Reading mutations in a minibinder against a thioesterase domain

The target is a thioesterase domain-containing protein from the Terrabacteria group, possibly a single domain of it. Its site combines helices, a short stretch of strand and several loops, with hydrophobic patches set among charged side chains.

Target sequence: MNIQNKNRPGGTIMLQEEMSAIVDRNPFAKHIGMKLTEVRLGYAKGTVPMKKEHQNVYGGMHGGCVFSMADTIAGIAAATYGHMVTTIDTNFNYLEAIRDTTEVVCEAKVVRHGGRITVLTVEVFDDKGTLVCNGGFTYYNIVNQSSTMYGFEKLS

The starting binder is a helical protein of 88 residues: SKLKERIVQKMLNSLDEFMSEVDSEYAKELAERLKEIVRREAAKGTAPSDEATEELLEIVEEIEKDFPGHELIQEFRVLFMVYQILSN

In silico complex, binder last:
Amino acid sequence: MNIQNKNRPGGTIMLQEEMSAIVDRNPFAKHIGMKLTEVRLGYAKGTVPMKKEHQNVYGGMHGGCVFSMADTIAGIAAATYGHMVTTIDTNFNYLEAIRDTTEVVCEAKVVRHGGRITVLTVEVFDDKGTLVCNGGFTYYNIVNQSSTMYGFEKLS
Amino acid sequence: SKLKERIVQKMLNSLDEFMSEVDSEYAKELAERLKEIVRREAAKGTAPSDEATEELLEIVEEIEKDFPGHELIQEFRVLFMVYQILSN
Repeated sequence: MNIQNKNRPGGTIMLQEEMSAIVDRNPFAKHIGMKLTEVRLGYAKGTVPMKKEHQNVYGGMHGGCVFSMADTIAGIAAATYGHMVTTIDTNFNYLEAIRDTTEVVCEAKVVRHGGRITVLTVEVFDDKGTLVCNGGFTYYNIVNQSSTMYGFEKLS
Repeated sequence: SKLKERIVQKMLNSLDEFMSEVDSEYAKELAERLKEIVRREAAKGTAPSDEATEELLEIVEEIEKDFPGHELIQEFRVLFMVYQILSN
């Protein structure tokens, strides 16, 4: 029997109220209008609408805005394993200009979850299904709030 | 908050359902320990400590050795993330 199909279509589908609560705790994500549409173990999907405030000087979505969405959604996907995360490294490709769209959609998938490191891929699409960005993220799993990921001890 | 209280109840319910579905007494014991941690941390009213978080996740990992990818344990992990977010 498939454990994701025990009379629960889509496995561990998160309720909209729960996803909204995640966004409400992130002021920047809320400010840019980000919404989560699906969260499950190792996976998150969300959207950001095209607003004038999001645009670069050419009238397309500012690269920083789309990156901020991708970073946030990837971090949520990584955090589903139970640790908060911090970005170690990322690579992000701007494949198409983001114009003439009502929103962008980001999908983040965990590729590998280790004890200290979580690796993800992301893809971003416009409202026509065109792949407009992609990338990878490597996160450090925060195990102890009193220490840094770089091994520095806090001064007392 | 009422949402945080509902998340706690959902976490407990997910573990109760898991225990009703499995035949392993060891797994049921581990799930009971998870419920104890959840109740203890919810009673404090603050975010789970690093120590409580690691204790919880070690138990989850132990369950997953015999039940990899179990949907109710995956659900528990995701609910715990929401609980952490709401507690900060």

All structures and binding effects described here are computed predictions, not measurements. Each round mutates the best design so far and is compared with it, and mutations are carried forward only when predicted binding improves.

Round 1. What happens with Glu75Leu, in the binder's fourth helix?

Result: The variant is predicted to bind worse. Glu75 forms a salt bridge with target Arg8 and packs against target Thr12, whereas leucine only grazes target Arg8 and Leu15. The binder shifts, and its Asp50 and Glu54 lose hydrogen bonds. Giving up a charge pair for so little packing probably costs more than it returns.

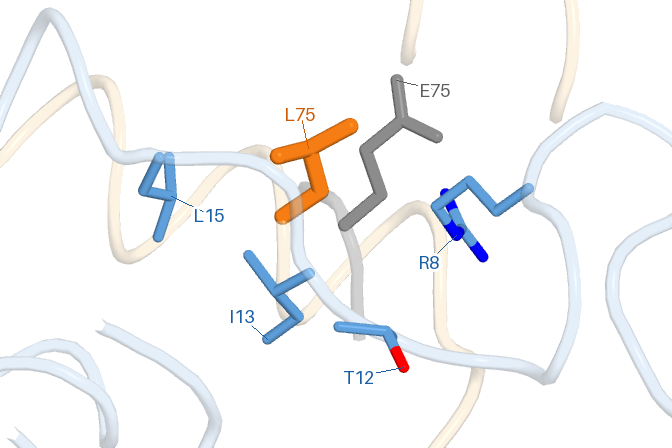
Glu75Leu near target Arg8, Thr12, Ile13 and Leu15, with the old side chain gray, the new one orange and target residues blue. The close-ups each come from a single predicted structure, whose polar contacts are dashed; the text counts only contacts that most of the models share.

Round 2. How do Lys10Arg, Glu54Asp and Leu86Phe fare together?

Result: Predicted affinity falls. Arg10, in the first helix, keeps the salt bridge to target Glu18 and adds contacts with target Ile13 and Leu15. Phe86 trades a backbone hydrogen bond to target Arg25 for packing on Ala21, Ile22 and Arg25. In the third helix, the shorter Asp54 loses target His83 and Val143 and rests on Asn144. The lost hydrogen bonds may matter, but the pose also moves, and no mutation can be blamed alone.

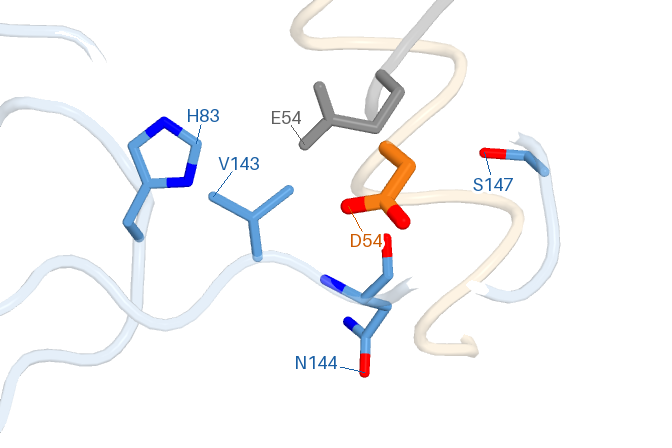
Glu54Asp beside target His83, Val143, Asn144 and Ser147.

Round 3. What does Ile85Ala do near the end of the fourth helix?

Result: Predicted binding is sharply reduced. Isoleucine packs against target Ile22 and Arg25. Alanine retains the backbone hydrogen bond to Arg25 but loses that packing, which suggests that this spot needs hydrophobic bulk.

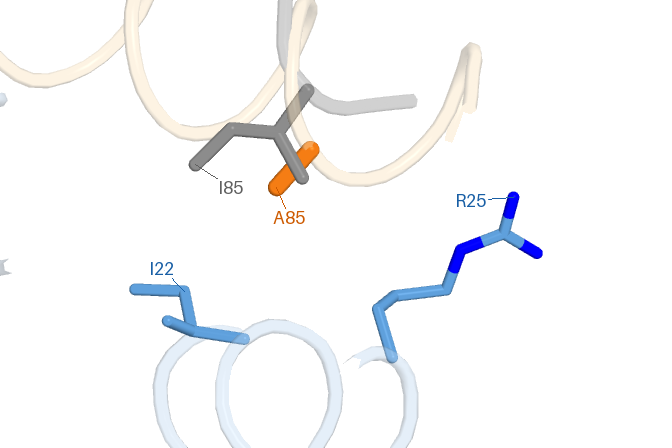
Ile85Ala with target Ile22 and Arg25.

Round 4. What follows from Arg77Lys, in the same helix?

Result: The predicted effect is strongly negative. Both side chains lie against target Leu41 and Tyr81, but only arginine hydrogen bonds to the Tyr81 backbone. Since the charge is unchanged, the reach and geometry of arginine's guanidinium group probably matter. Binder Asp50 and Met81 also lose contacts.

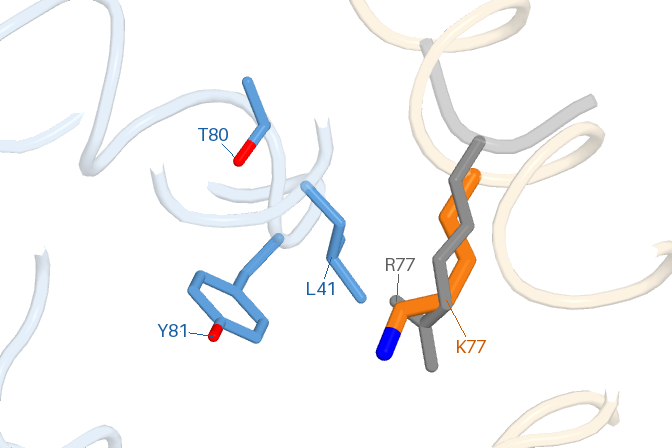
Arg77Lys with target Leu41, Thr80 and Tyr81.

Round 5. How does the design respond to Leu34Ile, Gln74Asp and Glu75Leu?

Result: Predicted binding is improved, and all three mutations are carried forward. Position 34, in the second helix, has no steady target contact before or after. Asp74 packs on target Leu41 as glutamine did. Leu75 again gives up the salt bridge to target Arg8 and only brushes Thr12, but this time binder Glu71 pairs with Arg8. That replacement may explain the contrast with round 1, although the credit belongs to the set.

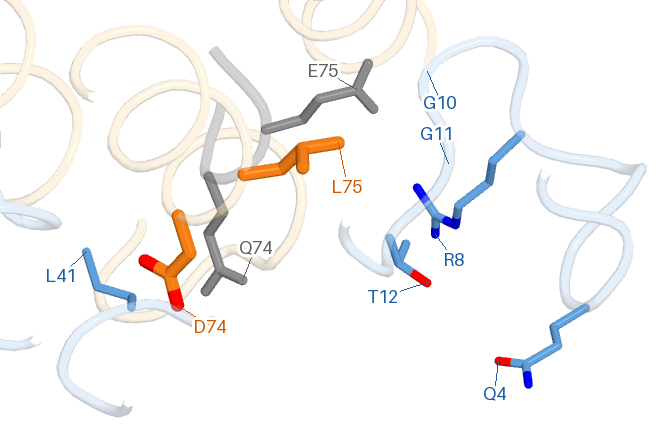
Glu75Leu and Gln74Asp among target Gln4, Arg8, Gly10, Gly11, Thr12 and Leu41.

Round 6. What comes of Leu3Ile, at the start of the first helix?

Result: The variant scores far below the best design so far. Leu3 packs against target Glu17, but with isoleucine the binder cannot be placed reliably. No contacts are available to explain so large a response to so small a change, so it deserves caution.

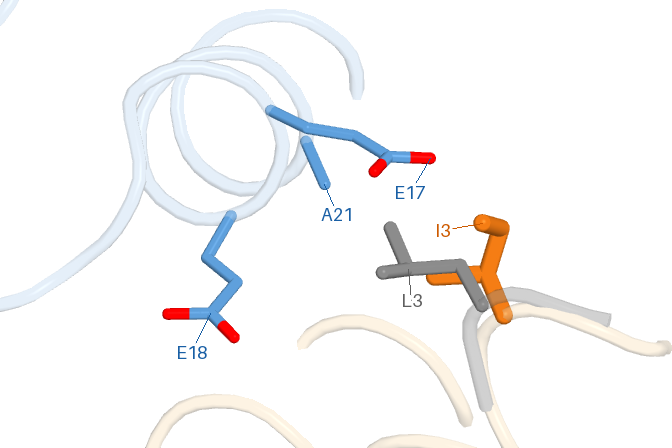
Leu3Ile, with the variant laid onto the earlier design's pose, near target Glu17, Glu18 and Ala21.

Round 7. What is the combined effect of Glu21Lys, Leu57Met and Asp74Asn?

Result: Predicted affinity falls steeply. Reversing the charge at binder position 21 removes a salt bridge to target Arg8. Met57 loses leucine's packing on target Gly82 and His83, while Asn74 leaves target Leu41 and hydrogen bonds to the Thr80 backbone. The binder moves, and its Glu71 also lets go of Arg8. Losing these charge pairs is a plausible cause, though the mutations are not separated.

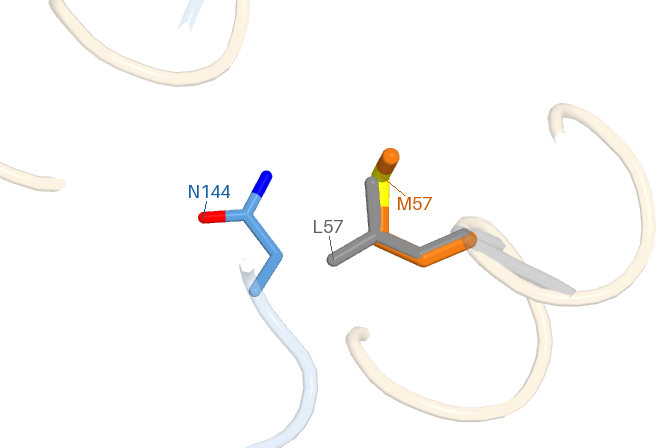
Leu57Met, with the old binder laid onto the new pose, near target Asn144.

Round 8. What does Glu17Gln do in the binder's first helix?

Result: Predicted binding is essentially unchanged. The glutamate packs on target Arg8 and forms a salt bridge with it, while neutral glutamine makes only a glancing contact. Binder Glu21 and Glu71 also pair with Arg8, which may make this partner dispensable.

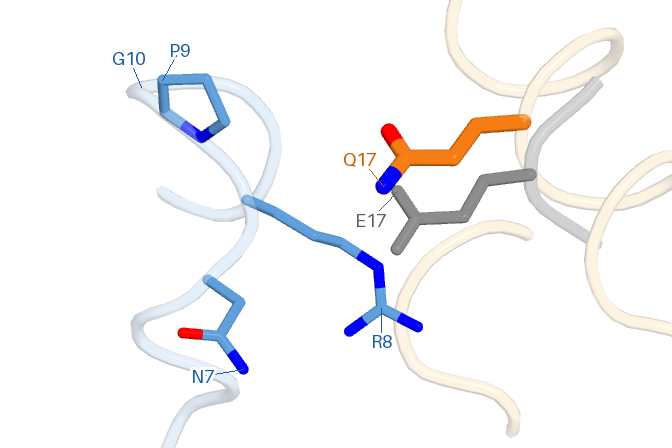
Binder Glu17Gln near target Asn7, Arg8, Pro9 and Gly10.

Round 9. How do Leu3Asp, Leu72Met and Phe80Val fare?

Result: The variant is predicted to bind much worse. Beforehand, Leu3 packs on target Glu17, Leu72 packs on target Arg8, and Phe80 just reaches target Gly82. Afterwards, no dependable pose emerges. Aspartate might be repelled by target Glu17 and Glu18, but either of the other mutations could be responsible.

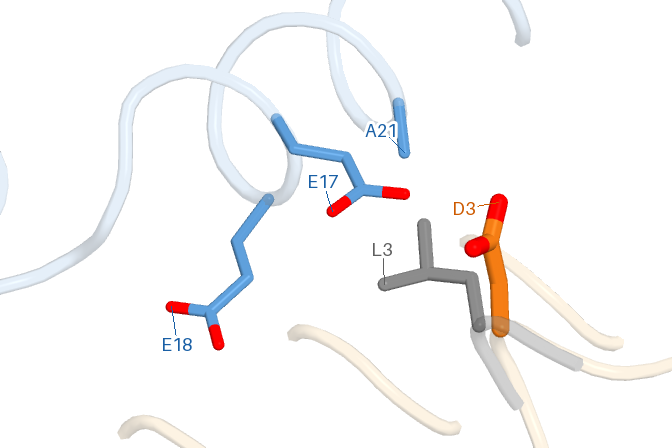
Leu3Asp, with the variant laid onto the earlier design's pose, near target Glu17, Glu18 and Ala21.

Round 10. What happens when Leu75Glu restores the original residue?

Result: The predicted effect is about neutral. Leucine brushes target Thr12, while glutamate brushes target Gly11 without recovering its old salt bridge. With binder Glu71 available to Arg8, position 75 seems to matter little, so leucine is unlikely to explain the gain in round 5.

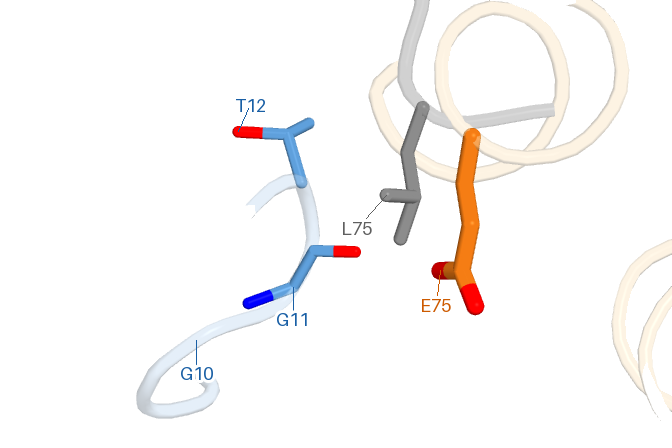
Leu75Glu near target Gly10, Gly11 and Thr12.

Round 11. What does Val82Ala do in the fourth helix?

Result: Predicted affinity rises, and Ala82 is carried forward. Both residues pack on target Ile22, but new contacts appear elsewhere: binder Leu3 with target Glu18, binder Ile85 with target Met84, and binder Leu86 with target Ala21. The smaller side chain may let the helix settle closer, and alanine also suits a helix better than valine does.

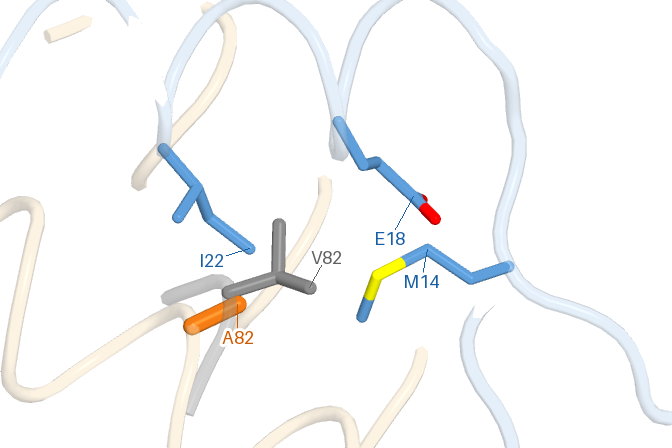
Val82Ala with target Met14, Glu18 and Ile22.

Round 12. How does the design respond to Ser20Glu, Glu58Arg and Ile59Leu?

Result: The variant scores about level with the best design so far. Position 20, in the first helix, and positions 58 and 59, in the third, make no lasting target contact before or after. That probably explains why even a charge reversal passes unnoticed.

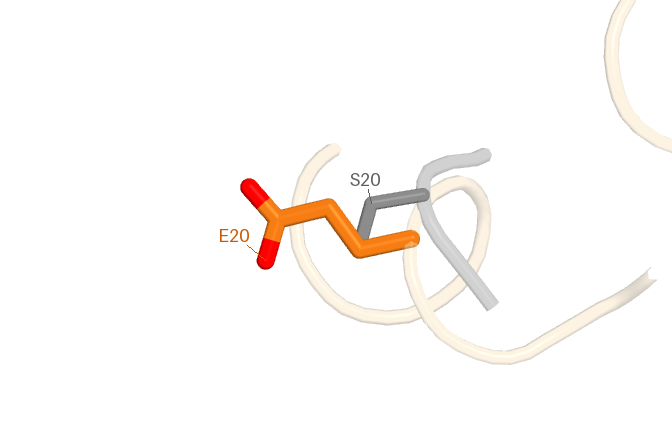
Ser20Glu, with no target residue close enough to draw.

Round 13. What comes of Leu3Ile together with Ser14Ala and Glu58Arg?

Result: Predicted binding barely changes. Ile3 keeps leucine's contact with target Glu17 but loses Glu18, against which binder Lys10 now packs. Positions 14 and 58 have no steady target contact in either form. Unlike in round 6, isoleucine is tolerated.

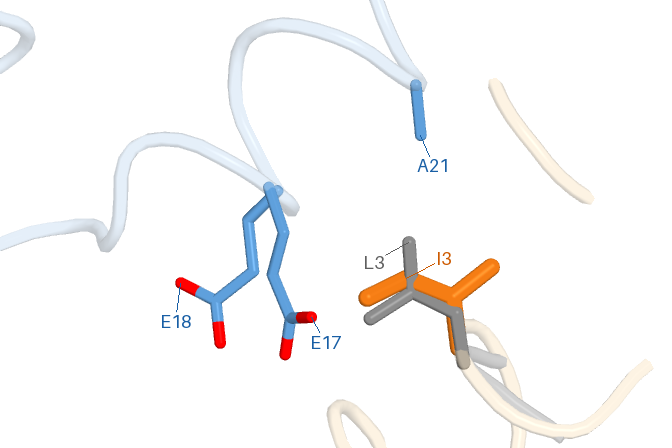
Leu3Ile near target Glu17, Glu18 and Ala21.

Round 14. What does Ser24Asp do in the loop after the first helix?

Result: Predicted affinity holds steady. Neither residue makes a lasting contact with the target, so the added charge apparently has nothing there to attract or repel.

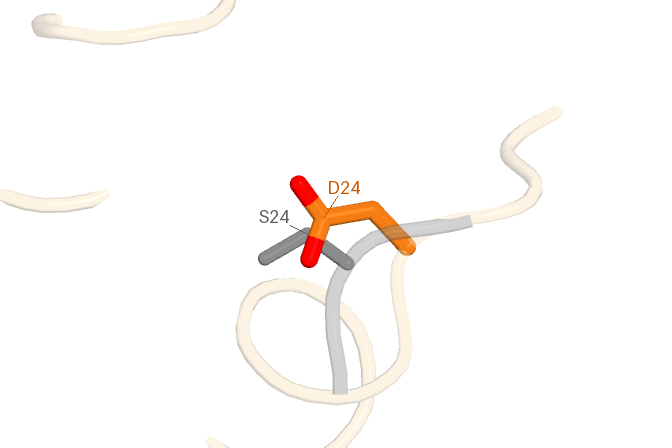
Ser24Asp, with no target residue close enough to draw.

Round 15. What is the combined effect of Asp50Gly, Asp74Lys and Ile85Val?

Result: The variant is predicted to bind far worse. Gly50, in the third helix, loses packing on target Asn144 and a hydrogen bond to the Gln145 backbone. Lys74 loses target Leu41. Val85 still touches target Ile22 and Met84 but no longer holds Arg25, and the pose shifts. Trimming position 85 echoes round 3, but all three mutations remove contacts and any could contribute.

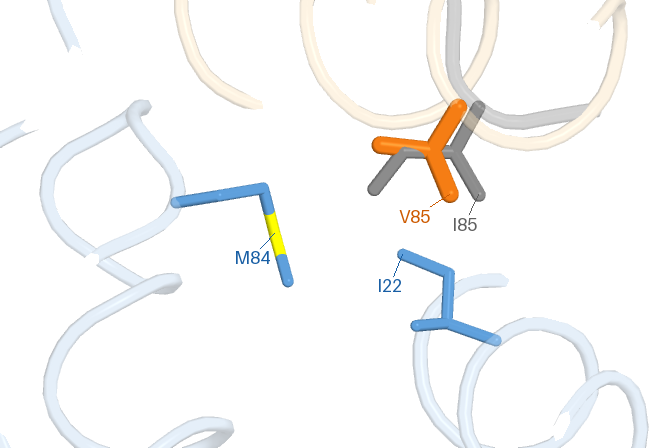
Ile85Val, with the old binder laid onto the new pose, near target Ile22 and Met84.

Round 16. What does Leu3Ile do alone, now that Ala82 is present?

Result: Predicted binding is about the same. The side chain moves from target Glu17 and Glu18 to Glu18 and Ala21, and binder Ala82 gains a contact with target Met14. The drop in round 6 therefore seems to reflect that earlier design or an uncertain prediction, rather than a general problem with isoleucine.

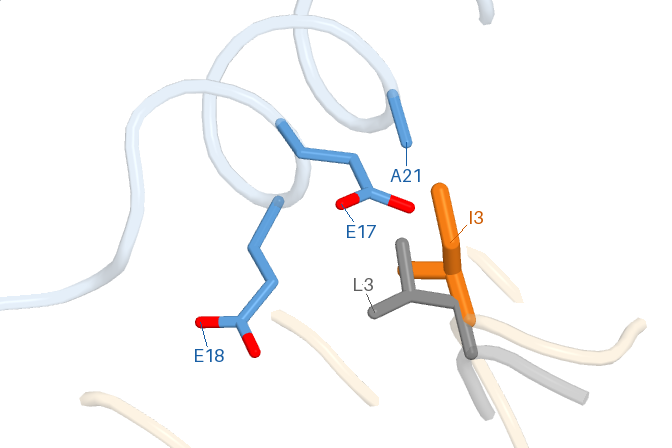
Leu3Ile beside target Glu17, Glu18 and Ala21.

The best design overall comes from round 11 and carries Leu34Ile, Gln74Asp, Glu75Leu and Val82Ala. It is predicted to bind far better than the start, with a confidently modelled interface.

Final sequence: SKLKERIVQKMLNSLDEFMSEVDSEYAKELAERIKEIVRREAAKGTAPSDEATEELLEIVEEIEKDFPGHELIDLFRVLFMAYQILSN

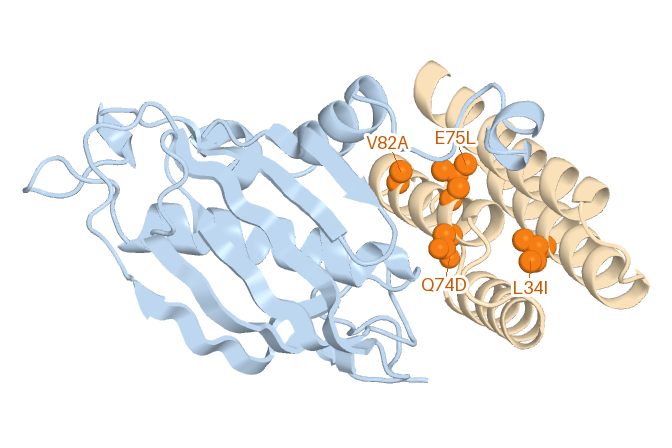
The final complex, with the target pale blue, the binder pale orange and side chains that differ from the start as orange spheres.

The predictions favor a binder anchored by its fourth helix. The clearest preferences are arginine at 77 to reach the target Tyr81 backbone, a small alanine at 82, and a full-sized isoleucine at 85 against target Ile22, Arg25 and Met84. Between them, binder Val78 and Met81 provide hydrophobic packing around target Thr80, though neither is tested by mutation.

Around this core, the models favor acidic partners for target Arg8, such as binder Glu21 and Glu71, and show binder Arg6 and Lys10 pairing with target Glu17 and Glu18. Binder Asp50, Glu54 and Leu57 hold the target loops around His83 and Asn144, though they are changed only alongside other mutations. Binder position 3 accepts leucine or, in the final design, isoleucine, while 17, 75 and the tested positions away from the interface appear forgiving. The changes to avoid, by these predictions, are shrinking Ile85, replacing Arg77 with lysine, and stripping target Arg8 of acidic partners without supplying another.